Minibinder variants against a prolyl-tRNA synthetase associated domain

A phenylalanine on a strand, with several lysines and arginines nearby, marks this site on the prolyl-tRNA synthetase associated domain-containing protein of a Geminicoccaceae bacterium. All structures and binding effects here are computed, not measured.

Target sequence: MRTRSDLMAFLADMNMDVTVTDHPPVFTVDEAQLHTAHLPGGHVKNLFLVDKTGEYWLVTCLDGQPLKVNALARFLGAPRFSFAKEEPLFELLGVRPGSVTPLALINDVACRVRPVIDEKLLRHERVNVHPLENTATVTLSSGDLLRFMRSFGHEPLIVDLDRSLDA

Starting binder, 82 residues: SEELLKELEELQKKFFSDSEDSAEILKDYLFDEEDLDPEEIIDQSKNFFYQFNPGGSDGDKGKEIAKEFFKLLREIIEKHQQ

The binder's second helix lies against target Leu67 through Asn70, its third against target Phe83, and the following loop and fourth helix against target Phe27. Below, residues belong to the binder unless assigned to the target. Each variant is made from, and compared with, the best design so far; mutations carry forward only where stated.

Variant 1. In our computational screen, Q44N+Y50L is predicted to leave binding about unchanged. On helix 3, Asn44 keeps the hydrogen bond to the backbone of target Phe83 but lets go of target Ser82, while Leu50 rests on target Pro97 as tyrosine did. The smaller side chains apparently do much the same work.

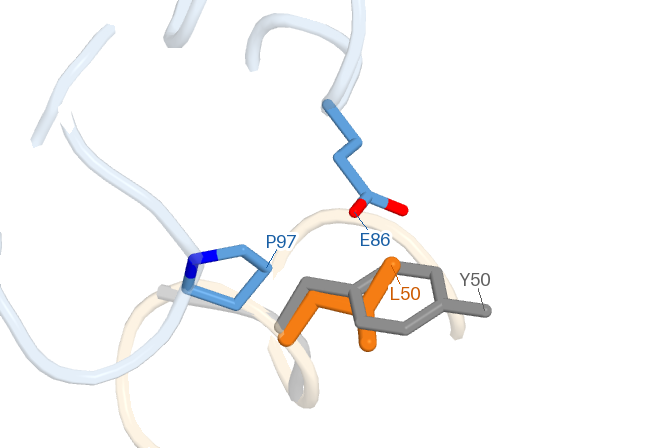
Y50L beside target Glu86 and Pro97, with the old side chain gray, the new one orange and target residues blue. Each close-up shows one of several predicted models, with close polar atoms joined by dashes; the text follows the consensus of the predictions, so the two can differ.

Variant 2. Against the target, I25K+F52L+N53Y is predicted to perform on par with the best design so far. Lys25 gives up isoleucine's contact with target Leu67, Leu52 adds target Phe83, and Tyr53 engages target Phe27 and Thr28. The binder shifts and Asp21 loses its salt bridge to target Lys45, so gains and losses may cancel.

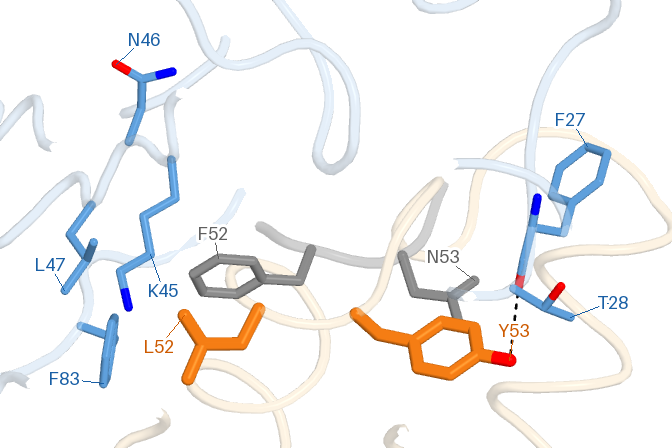
N53Y and F52L with target Phe27, Thr28, Leu47 and Phe83.

Variant 3. In the model, D32S+Y50L renders the binder stickier toward the target. Loop residue 32 loses its hydrogen bond to target Asn70, which Glu33 and the Tyr29 backbone now engage. Leu50 stays on target Pro97. Removing a charge may let the acidic loop settle, although neither mutation is tested alone. Both carry forward.

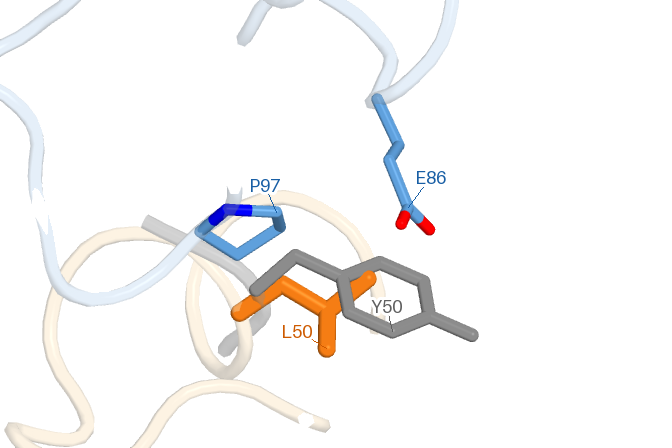
Y50L near target Glu86 and Pro97.

Variant 4. Model output for D43E+D58H: essentially unaltered binding. Glu43 on helix 3 forms a new salt bridge with target Lys85, and His58 replaces a loosely placed loop aspartate and meets target Pro25. The extra contacts bring no evident benefit.

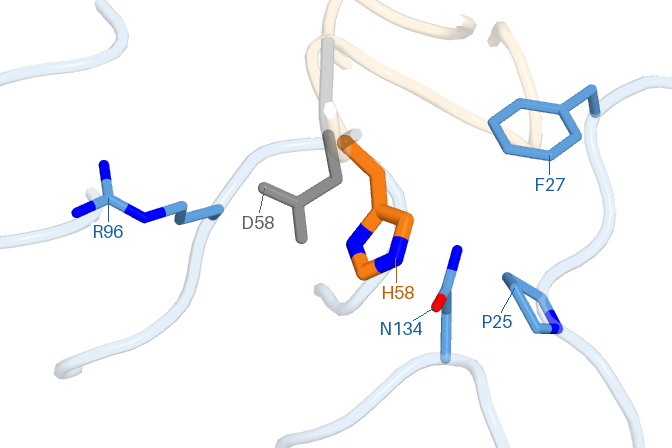
D58H with target Pro25, Phe27, Arg96 and Asn134.

Variant 5. The screen predicts that N53Y+G55M+D58H weakens binding. Met55 loses glycine's backbone hydrogen bond with target Val26, Pro54 slips off target Val26 and Thr28, and neither Tyr53 nor His58 finds a lasting partner. This loop may need glycine's backbone freedom.

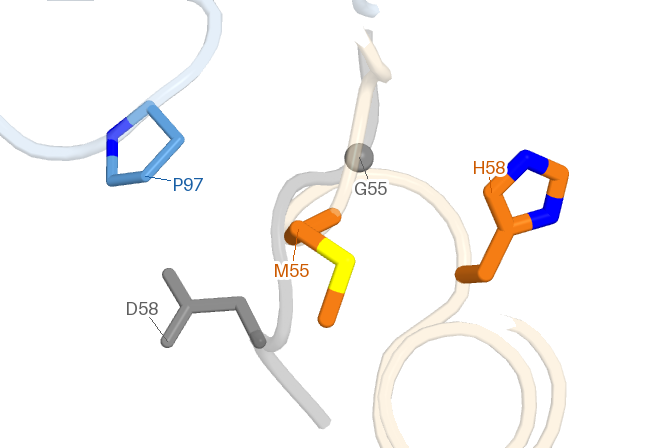
G55M and D58H with target Pro97, the old binder laid onto the new pose.

Variant 6. D18E+S19R+Q44K is predicted to perform worse than the best design so far. Glu18 leaves target Asp30, and Arg19 pairs with target Asp63 but approaches the likewise positive target Lys45. Lys44 loses glutamine's hydrogen bond to the backbone of target Phe83. Repulsion and the lost bond may outweigh the new salt bridge.

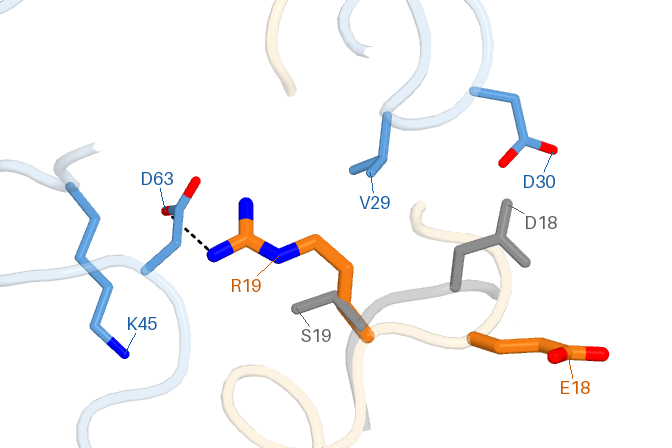
D18E and S19R with target Val29, Asp30, Lys45 and Asp63.

Variant 7. As modelled, N47E+F48Y makes the binder far less sticky. Before the change, both helix 3 residues lie against target Phe83, and Asn47 hydrogen-bonds to its backbone. The variant cannot be placed reliably, so its contacts are unknown; a charge and a hydroxyl plausibly suit this aromatic patch poorly.

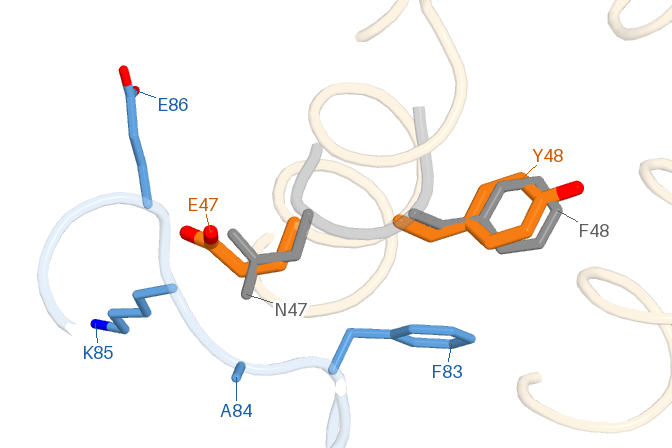
N47E and F48Y with target Phe83, Ala84, Lys85 and Glu86.

Variant 8. Model output for Y29Q+E33V+F48R: severely impaired binding. The mutations remove both aromatic rings that touch target Phe83, along with the acid that pairs with target Arg74. No trustworthy bound arrangement emerges, and the three losses cannot be weighed separately.

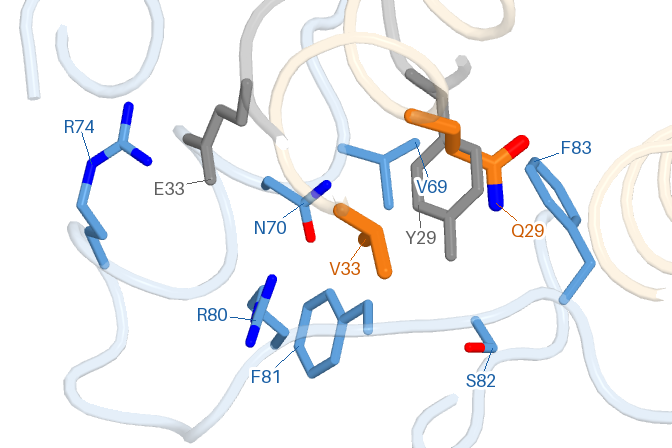
Y29Q and E33V with target Val69, Asn70, Arg74 and Phe83.

Variant 9. In the screen, D18E+E33G+F48T is predicted to weaken binding greatly. Glu18 keeps a negative charge beside target Asp30, Gly33 forfeits the salt bridge to target Arg74, and Thr48 only grazes target Phe83. Every replacement of Phe48 accompanies a large drop, suggesting that its ring matters, though it never changes alone.

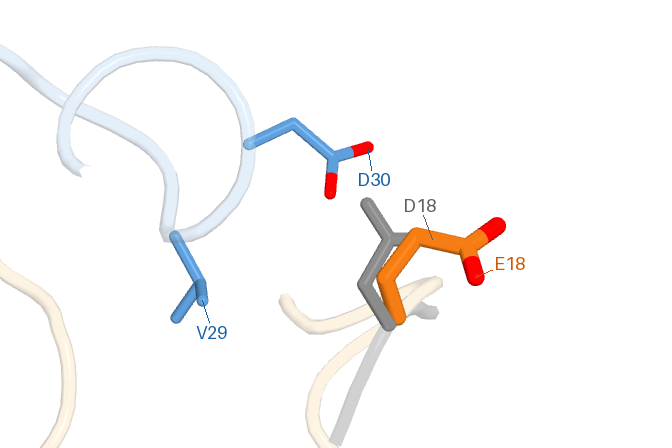
D18E beside target Val29 and Asp30.

Variant 10. I25F+D58L is predicted to perform far worse than the best design so far. Beforehand, Ile25 sits against target Leu67, while Asp58 hardly reaches the target. Phenylalanine may be too bulky at this spot on helix 2, but the new complex is too uncertain to tell.

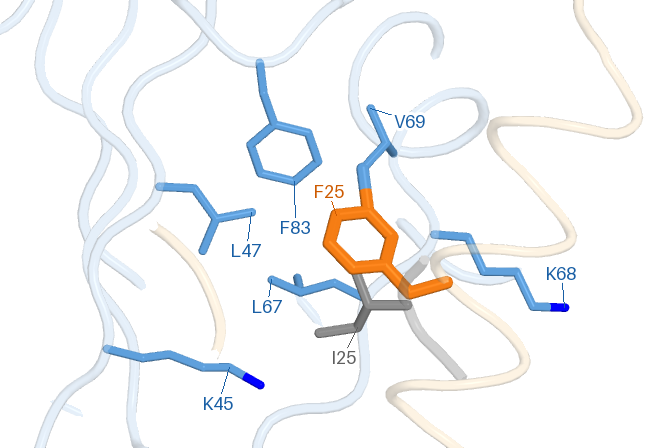
I25F with target Lys45, Leu47, Leu67 and Phe83.

Variant 11. In the model, Y29F+G56W+S57Y leaves the binder less sticky. Lacking the hydroxyl, Phe29 loses the hydrogen bond to the backbone of target Phe81. Trp56 makes little contact, and Tyr57 settles against target Glu86, Arg96 and Pro97, while Pro54 leaves target Val26 through Thr28. Either the missing bond or the rearranged loop could be responsible.

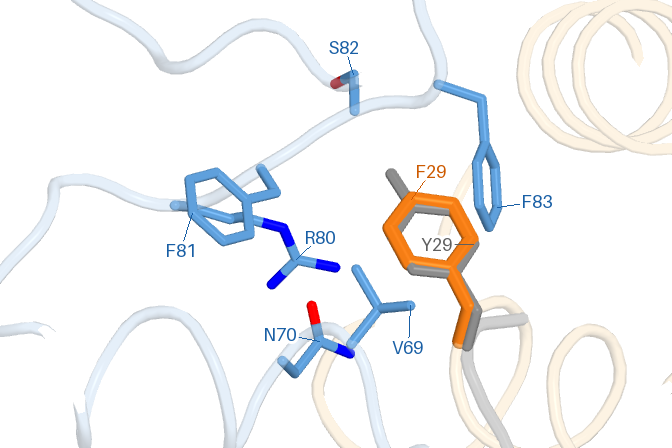
Y29F with target Val69, Asn70, Phe81 and Phe83.

Variant 12. Model output for I25L+K61N: impaired binding. Leu25 keeps target Leu67 and adds target Val69 and Phe83, while Asn61 on helix 4 touches target Phe27 as lysine did. The contacts do not explain the decline.

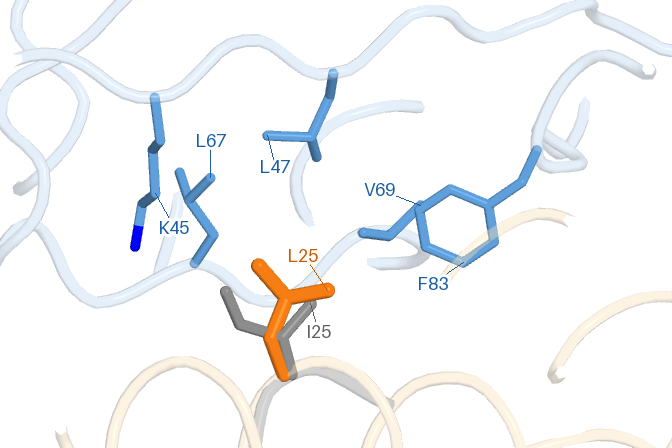
I25L with target Leu47, Leu67, Val69 and Phe83.

Variant 13. The screen predicts that D28E+D58E leaves binding much the same. Glu28 stays against target Lys68, Glu58 reaches target Arg96, and Glu34 regains a salt bridge with target Arg80. These positions seem to tolerate a longer acid.

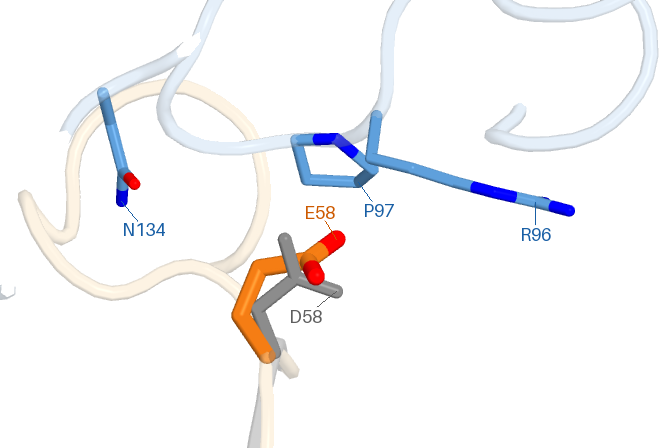
D58E with target Arg96, Pro97 and Asn134.

Variant 14. D21L+L36I+Q44L is predicted to fall far below the best design so far. Leu21 touches target Lys45 but cannot form aspartate's salt bridge, and Leu44 loses the hydrogen bond to the backbone of target Phe83. Residue 36 makes little contact either way. Replacing polar partners with hydrocarbon is the likely cost.

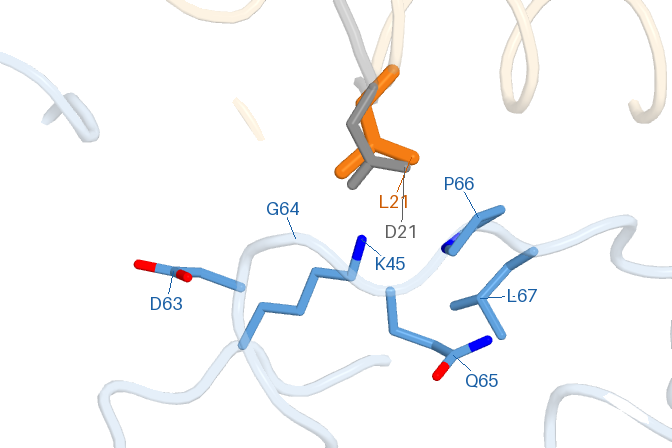
D21L with target Lys45, Gly64, Gln65 and Pro66.

Variant 15. As computed, I25V+G62I renders the binder much less sticky. Val25 still touches target Leu67. On helix 4, Ile62 meets target Phe27 while Ile65 loses it, and the Pro54 backbone loses its hydrogen bond to target Asn134. Crowding around that ring is one possible cause, and thinner packing by valine another.

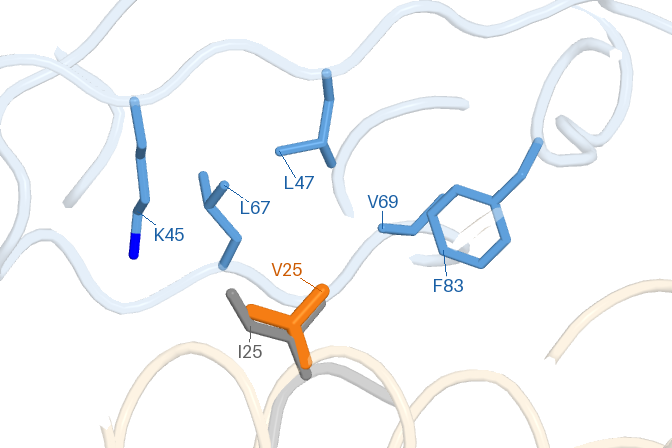
I25V with target Lys45, Leu47, Leu67 and Val69.

Variant 16. Model output for D18G+D21S+D58H: improved binding. Gly18 removes a like charge beside target Asp30. Ser21 trades the salt bridge with target Lys45 for hydrogen bonds to that lysine and the backbone of target Gln65. His58 lies against target Pro25 and Phe27 and hydrogen-bonds to target Asn134. Earlier variants containing D58H bring no gain, so the benefit may lie in the other mutations or the combination. All three carry forward.

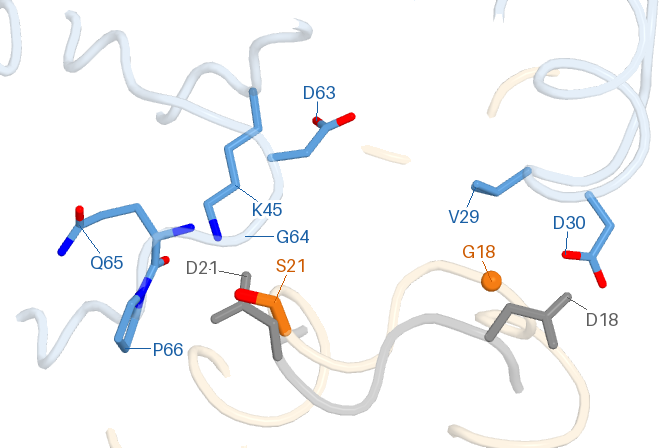
D21S and D18G with target Asp30, Lys45, Gly64 and Gln65.

Variant 17. In our screen, E33D+G55F is predicted to weaken binding. Asp33 preserves the salt bridge with target Arg74, and Phe55 spreads over target Val26 through Thr28, but Ser21 loses target Gly64 and Gln65. Bulk in the loop may disturb the fit elsewhere.

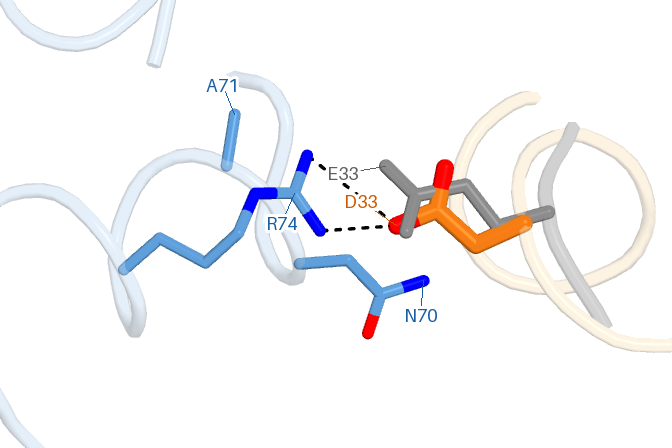
E33D with target Asn70, Ala71 and Arg74.

The best design overall is variant 16, which carries D18G+D21S+D32S+Y50L+D58H. Its interface is modelled with confidence, and it is predicted to bind far better than the starting binder.

Final sequence: SEELLKELEELQKKFFSGSESSAEILKDYLFSEEDLDPEEIIDQSKNFFLQFNPGGSHGDKGKEIAKEFFKLLREIIEKHQQ

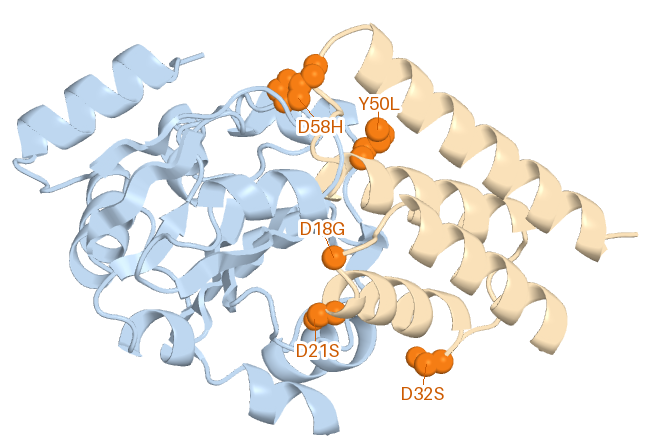
The final complex, with the target pale blue, the binder pale orange and side chains that differ from the start as orange spheres.

The predictions favor a binder that surrounds target Phe83 with the rings of Tyr29 and Phe48, while the Tyr29 hydroxyl and the amides of Gln44, Asn47 and Gln51 hydrogen-bond to the target's backbone. They favor isoleucine at 25 against target Leu67 and an acid at 33 facing target Arg74. Around target Phe27, the preferred arrangement has Pro54, His58, Lys61 and Ile65, with glycines left at 55 and 62. Small uncharged residues at 18, 21 and 32 accompany the predicted gains.

The predictions disfavor polar replacements for Phe48, leucine at 21 and 44, and bulky residues in place of those glycines; extra contacts or salt bridges do not by themselves signal improvement. Because every variant combines mutations, each single-position preference remains an inference.